Engineer: What surface of the target does this nanobody cover?

Analyst: The target is a polymerase beta nucleotidyltransferase domain-containing protein from Fusobacteriaceae, possibly just one domain of it. The nanobody lies along a helix with exposed hydrophobic side chains, flanked by charged loops. All the structures here are computed, as is every verdict on whether binding rises, falls or holds.

Engineer: Here are the sequences, each numbered sequentially rather than by an antibody scheme.

Target: MKEIKDIILEELSEIEKEIVYIFGSYAKGEATRSSDVDIAVYSLKDYDSFDFFLKAQNISKRIKREVDLVQLKQSSTVFQKEVIENGKVIFERSAIEREKFELLVFKKYSRLNEERKKIIENYGVEL

Starting nanobody: QVQLQESGGGLVQAGGSLRLSCAASGNISSIKAMGWYRQAPGKERELVAGIFRNGDISYADSVKGRFTISRDNAKNTVYLQMNSLKPEDTAVYYCAVYARSGGSLYYLDEYWGQGTQVTVSS

The two are predicted to dock like this:
Amino acid sequence: MKEIKDIILEELSEIEKEIVYIFGSYAKGEATRSSDVDIAVYSLKDYDSFDFFLKAQNISKRIKREVDLVQLKQSSTVFQKEVIENGKVIFERSAIEREKFELLVFKKYSRLNEERKKIIENYGVEL
Amino acid sequence: QVQLQESGGGLVQAGGSLRLSCAASGNISSIKAMGWYRQAPGKERELVAGIFRNGDISYADSVKGRFTISRDNAKNTVYLQMNSLKPEDTAVYYCAVYARSGGSLYYLDEYWGQGTQVTVSS
């Protein structure tokens, strides 16, 4: 494998997926050096969490890094935005559909922030 | 590291019930997930049910609605309640634990029980 993405996609071959993102890092200044690889799968189907856990363990064994594997559809808008901004796309079924999904997430995030700003302005929230 | 003690298997007639127990001891704070697997003669070992440290639960499609996994945190024990048993459930059932040890920095180690026979007669 030239990159770990090929291993990831092999292990996820039975998952019906629209997009796969990869991200993960480990700061050198922590006395040890290792990096986690976070993998986010956008699928229109819900998959069993223990199956994803076992797939993460298999990927981890092959790439020799700690791996988390998460289902992006079920995640919060804030988390989805973080993945889109800070991750790398390693698989997409349709570039046009990915761009539509990503734009929708940014729109939802912006709307969420406007609602929070309005609440803060109206109540001066200190709770 | 982690030691597992299984109990609760045996012979039961179709439609009956059994409850399996798996008690963990040793470095139990390192446990991230526990599960039950089964292996019938001539078949591959398959996941039956799993439970994460946070309480999230998973079941194989073939046992949904009939089997219930649960955990007693005070006893560090996971249970598999098996109801409406069928002859097809006949297998050796294994408790598995996924825990972080000092051996691997990247993935969890697997610890396995010795297995307990479940036999369902018609």

How do they meet?

Analyst: The binder's A33, L47, F52 and Y98 gather around the target's F50, with all but L47 also touching F53. CDR2 reaches the target's D48 and S49, while CDR3 runs past Q57, S60 and K61 to the loop holding K64, R65 and E66.

Engineer: What does Y107S in CDR3 do?

Analyst: The mutant is predicted to bind far more weakly. The tyrosine rests against the target's S60 and K61, whereas with serine no reliable binding pose emerges. A broad ring can cover the hydrocarbon part of a lysine, and serine is probably too small to replace it.

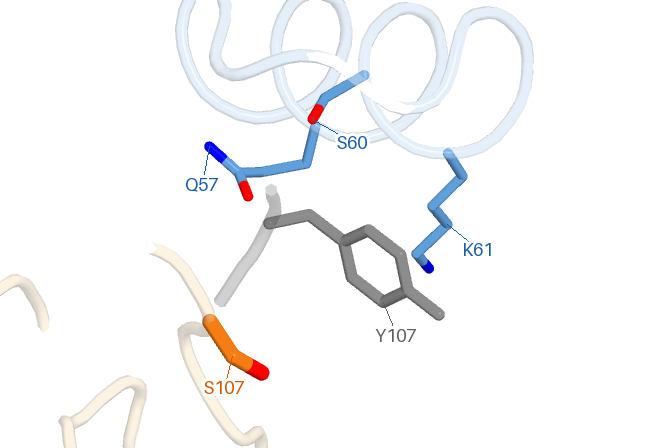
Y107S laid onto the earlier design's pose near target Q57, S60 and K61, with the old side chain gray, the new one orange and target residues blue. The close-ups each come from a single predicted structure, whose polar contacts are dashed; the discussion ignores those that don't recur across predictions.

Engineer: And L108T, next door?

Analyst: Predicted binding is about unchanged. Leucine touches the target's F53 and Q57, with a backbone hydrogen bond to Q57. Threonine still touches Q57 but hydrogen-bonds to E66 instead. The binder's K32 gains contact with F53 and salt bridges to E66 and D68, while its Y106 loses its contacts. Gains and losses seem to cancel, so the starting sequence remains the working design.

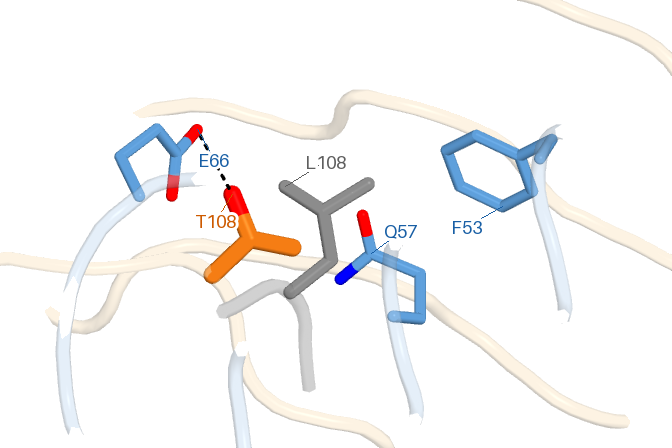
L108T with target F53, Q57 and E66.

Engineer: What about S58R in CDR2?

Analyst: Much weaker binding is predicted. Serine hydrogen-bonds to the target's D48 and sits against F50. Arginine might seem a natural partner for aspartate, but the mutant has no dependable pose, perhaps because the long side chain does not fit.

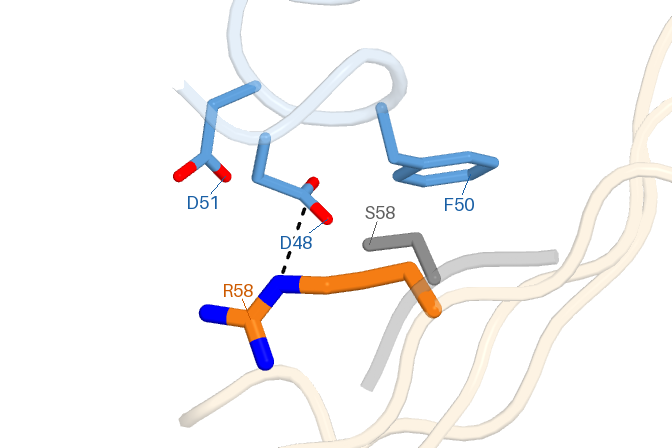
S58R with target D48, F50 and D51.

Engineer: How does L108R fare?

Analyst: It is predicted to bind far more weakly. Leucine's contacts with the target's F53 and Q57 give way to an uncertain pose. Since threonine is tolerated, polarity alone is an unlikely cause; arginine's length or charge is more plausible.

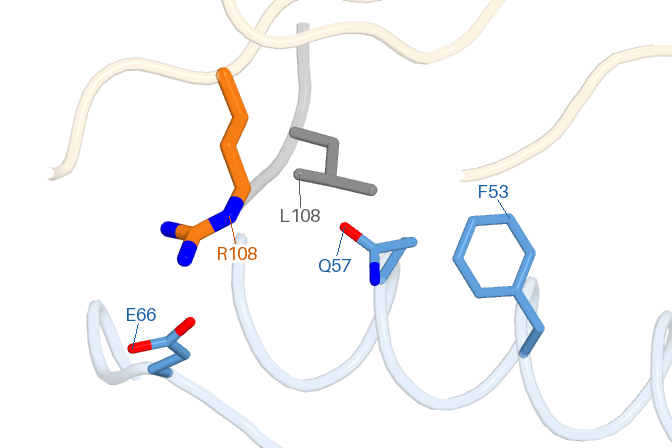
L108R laid onto the earlier design's pose, with target F53, Q57 and E66.

Engineer: What happens with Y106A?

Analyst: The mutant is expected to bind about as well, and the working design stays. Tyrosine lies against the target's K64 and R65 and makes a backbone hydrogen bond to S60; alanine makes no lasting contact. Binder Y107 also leaves S60 and L108 loses its bond to Q57, while K32 gains a salt bridge to E66. This ring appears dispensable, unlike its neighbour.

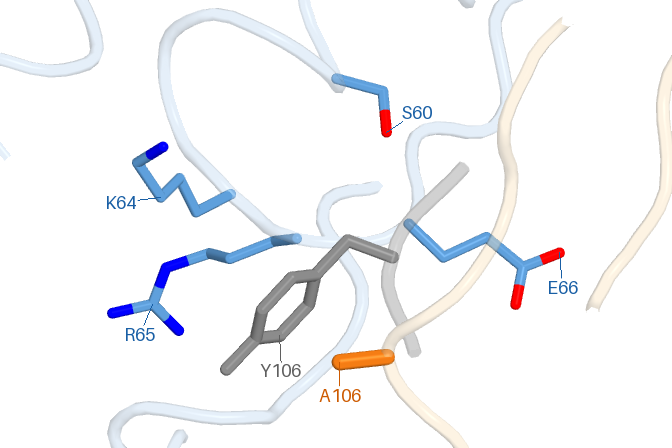
Y106A with target S60, K64, R65 and E66.

Engineer: What does F52W do in CDR2?

Analyst: It is predicted to bind more weakly. Phenylalanine nestles against the target's S49, F50 and F53, but tryptophan leaves the pose in doubt. The larger ring system may crowd that spot.

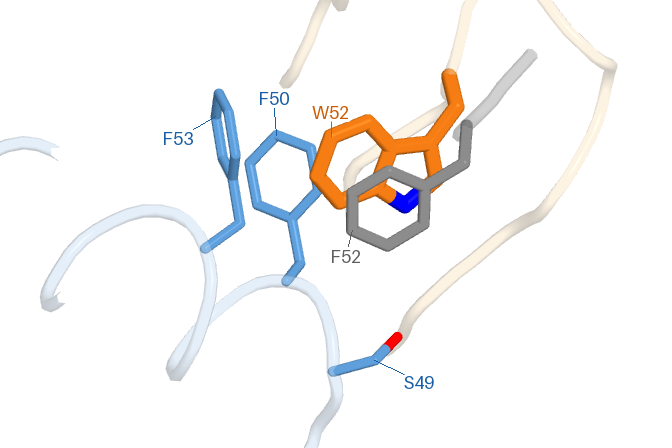
F52W with target S49, F50 and F53.

Engineer: And F52L?

Analyst: This mutant is predicted to bind more tightly and becomes the working design. Leucine keeps the contacts with the target's S49, F50 and F53. Binder D56 now touches and hydrogen-bonds to S49, and K32 reaches F53, although Y98 loses F50. A smaller hydrophobic side chain may let the neighbouring residues settle closer.

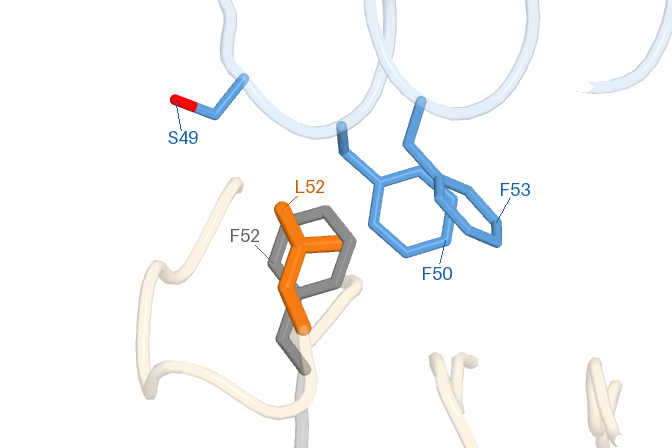
F52L with target S49, F50 and F53.

Engineer: On that background, what about S58E?

Analyst: Predicted binding weakens. Glutamate still touches the target's F50 and finds a hydrogen bond to the D51 backbone, but it replaces serine's bond to D48 with a negative charge pressed against that aspartate. Repulsion probably contributes.

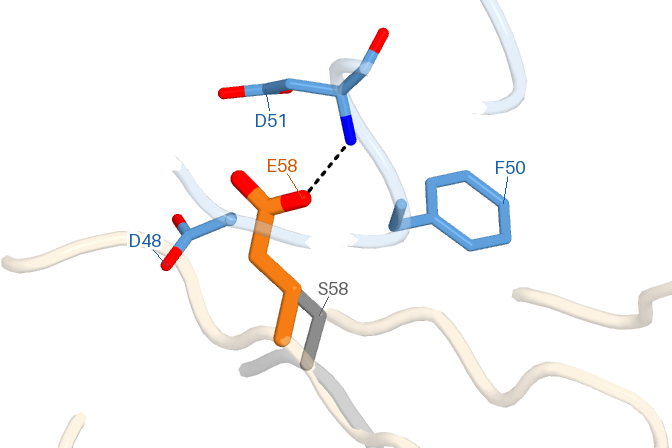
S58E with target D48, F50 and D51.

Engineer: How does L52Y compare?

Analyst: It is predicted to bind far more weakly than the working design. Leucine's fit against the target's S49, F50 and F53 is replaced by no convincing pose. Together with the tryptophan result, this suggests limited room, and tyrosine's hydroxyl may also lack a partner.

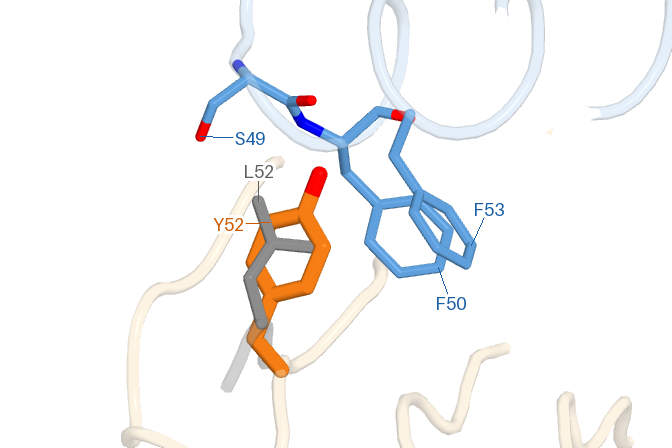
L52Y with target S49, F50 and F53.

Engineer: What of D109E in CDR3?

Analyst: Computed binding stays much the same, so it is not kept. Neither acid has a stable contact with the target. Elsewhere, binder K32 pairs with E66 and E110 leans on K61, while Y106 loses its bond to S60, with no evident net effect.

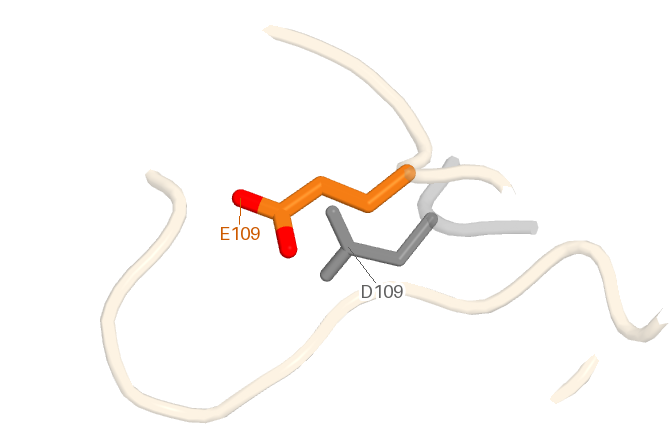
D109E, with no target residue close enough to be drawn.

Engineer: And D56L in CDR2?

Analyst: The mutant is predicted to bind more weakly. Leucine touches the target's S49 as aspartate does, but cannot hydrogen-bond to it. That loss likely outweighs a new contact between binder Y106 and target S34.

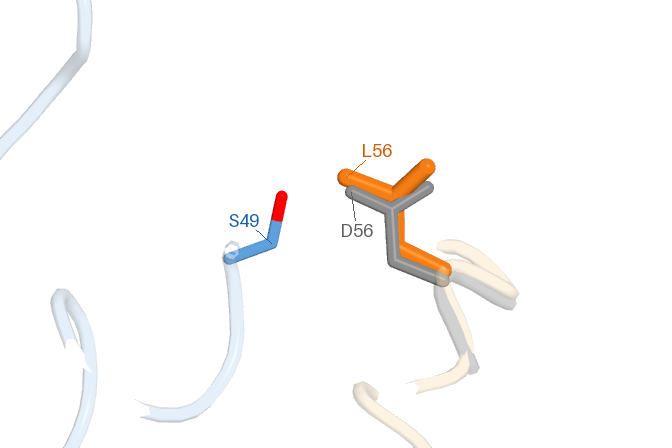
D56L with target S49.

Engineer: What follows from Y98E in CDR3?

Analyst: A large drop in binding is predicted. Tyrosine covers the target's F53 and L54, while glutamate reaches only F53. Putting a charge against this greasy patch in place of a ring is probably costly.

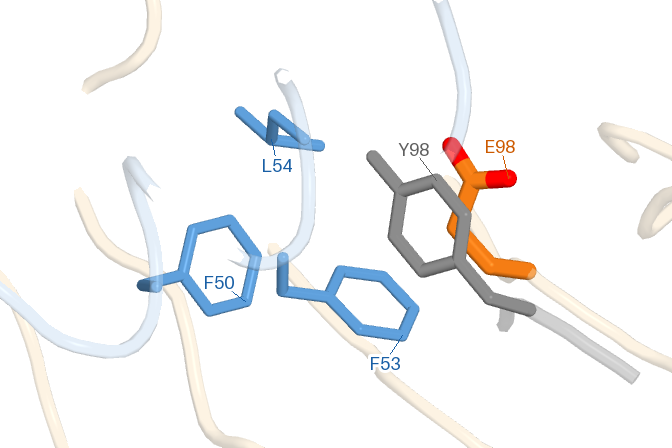
Y98E with target F50, F53 and L54.

Engineer: What does L108T do now that position 52 is leucine?

Analyst: Here it is predicted to bind more tightly, and it joins F52L in the working design. Threonine gives up the target's F53 but keeps the contact and backbone bond with Q57, adding side-chain and backbone hydrogen bonds to E66. Binder K32 replaces R100 as E66's salt-bridge partner, and Y107 moves onto K64 and R65 as Y106 leaves S60 and K64. The earlier threonine mutant lacks the Q57 bond, which may explain why the same mutation is neutral there.

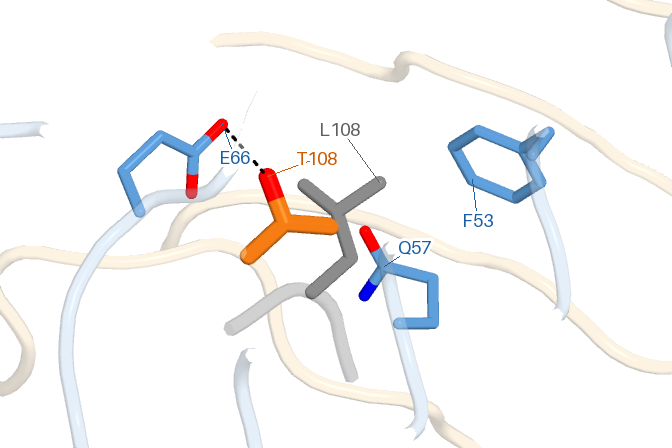
L108T with target F53, Q57 and E66.

Engineer: How about I57T in CDR2?

Analyst: Predicted binding is essentially level, and isoleucine stays. It has no persistent target contact, and threonine only grazes the target's D48, so there is apparently little to gain or lose.

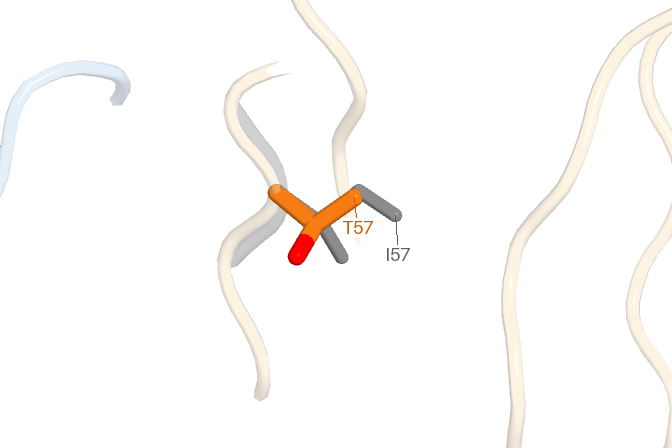
I57T, with no target residue near enough to be drawn.

Engineer: And G50V?

Analyst: It is predicted to bind more weakly. The binder's glycine merely brushes the target's F50, while valine presses on it. Binder Y98 gains F50, T108 adds a bond to Q57, and Y107 trades R65 for S60, but A33 and S58 both lose F50. Glycine may leave the space that this ring needs.

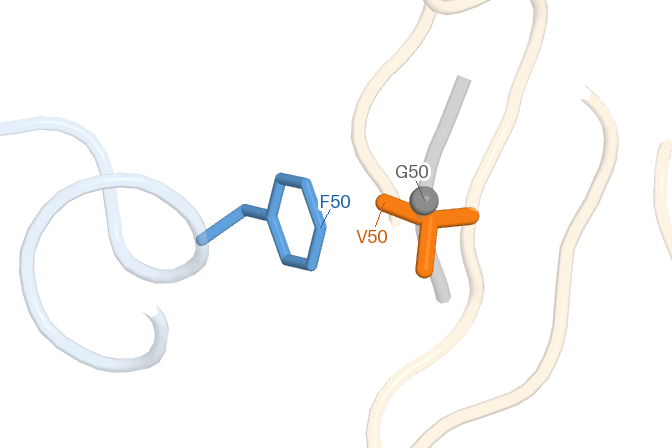
G50V with target F50.

Engineer: What does S58I do?

Analyst: Weaker binding is predicted. Isoleucine touches the target's D48 and F50 but loses serine's hydrogen bond, despite binder R100 regaining its salt bridge to E66. With positive, negative and hydrophobic replacements all faring worse, serine's small size and hydroxyl seem to matter.

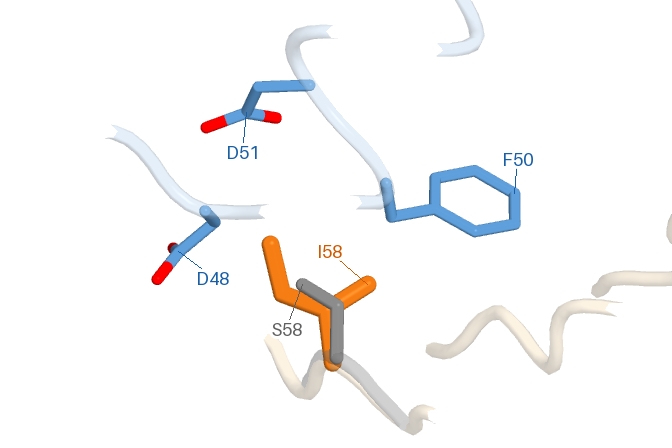
S58I with target D48, F50 and D51.

Engineer: Which design is best overall?

Analyst: The one carrying F52L and L108T. It is predicted to bind far more tightly than the start, with moderate confidence in the modelled interface.

Its sequence: QVQLQESGGGLVQAGGSLRLSCAASGNISSIKAMGWYRQAPGKERELVAGILRNGDISYADSVKGRFTISRDNAKNTVYLQMNSLKPEDTAVYYCAVYARSGGSLYYTDEYWGQGTQVTVSS

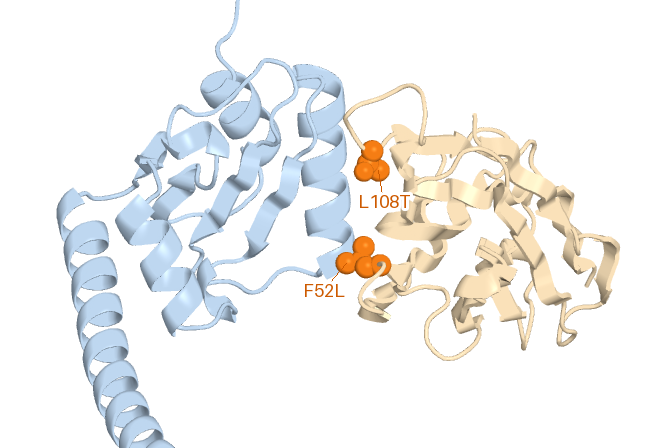
The whole final complex, with the target pale blue, the binder pale orange and side chains that differ from the start as orange spheres.

Engineer: So what does this target want from a binder?

Analyst: The predictions favor snug hydrophobic cover of the target's F50, F53 and L54, using leucine at binder position 52, tyrosine at 98 and glycine at 50 to leave room. Around that patch they favor short polar side chains: binder S58 for target D48, D56 for S49 and, alongside L52, T108 for Q57 and E66. Binder Y107 is best kept large. The binder's K32 and E110 form salt bridges with E66 and D68 and with K61 respectively, though neither is tested by mutation, while positions 57, 106 and 109 tolerate the changes tried. The predictions argue against large aromatics at 52, added bulk at 50 or 58, a hydrophobic residue at 56, arginine at 108, and negative charge beside the target's D48 or against its hydrophobic patch.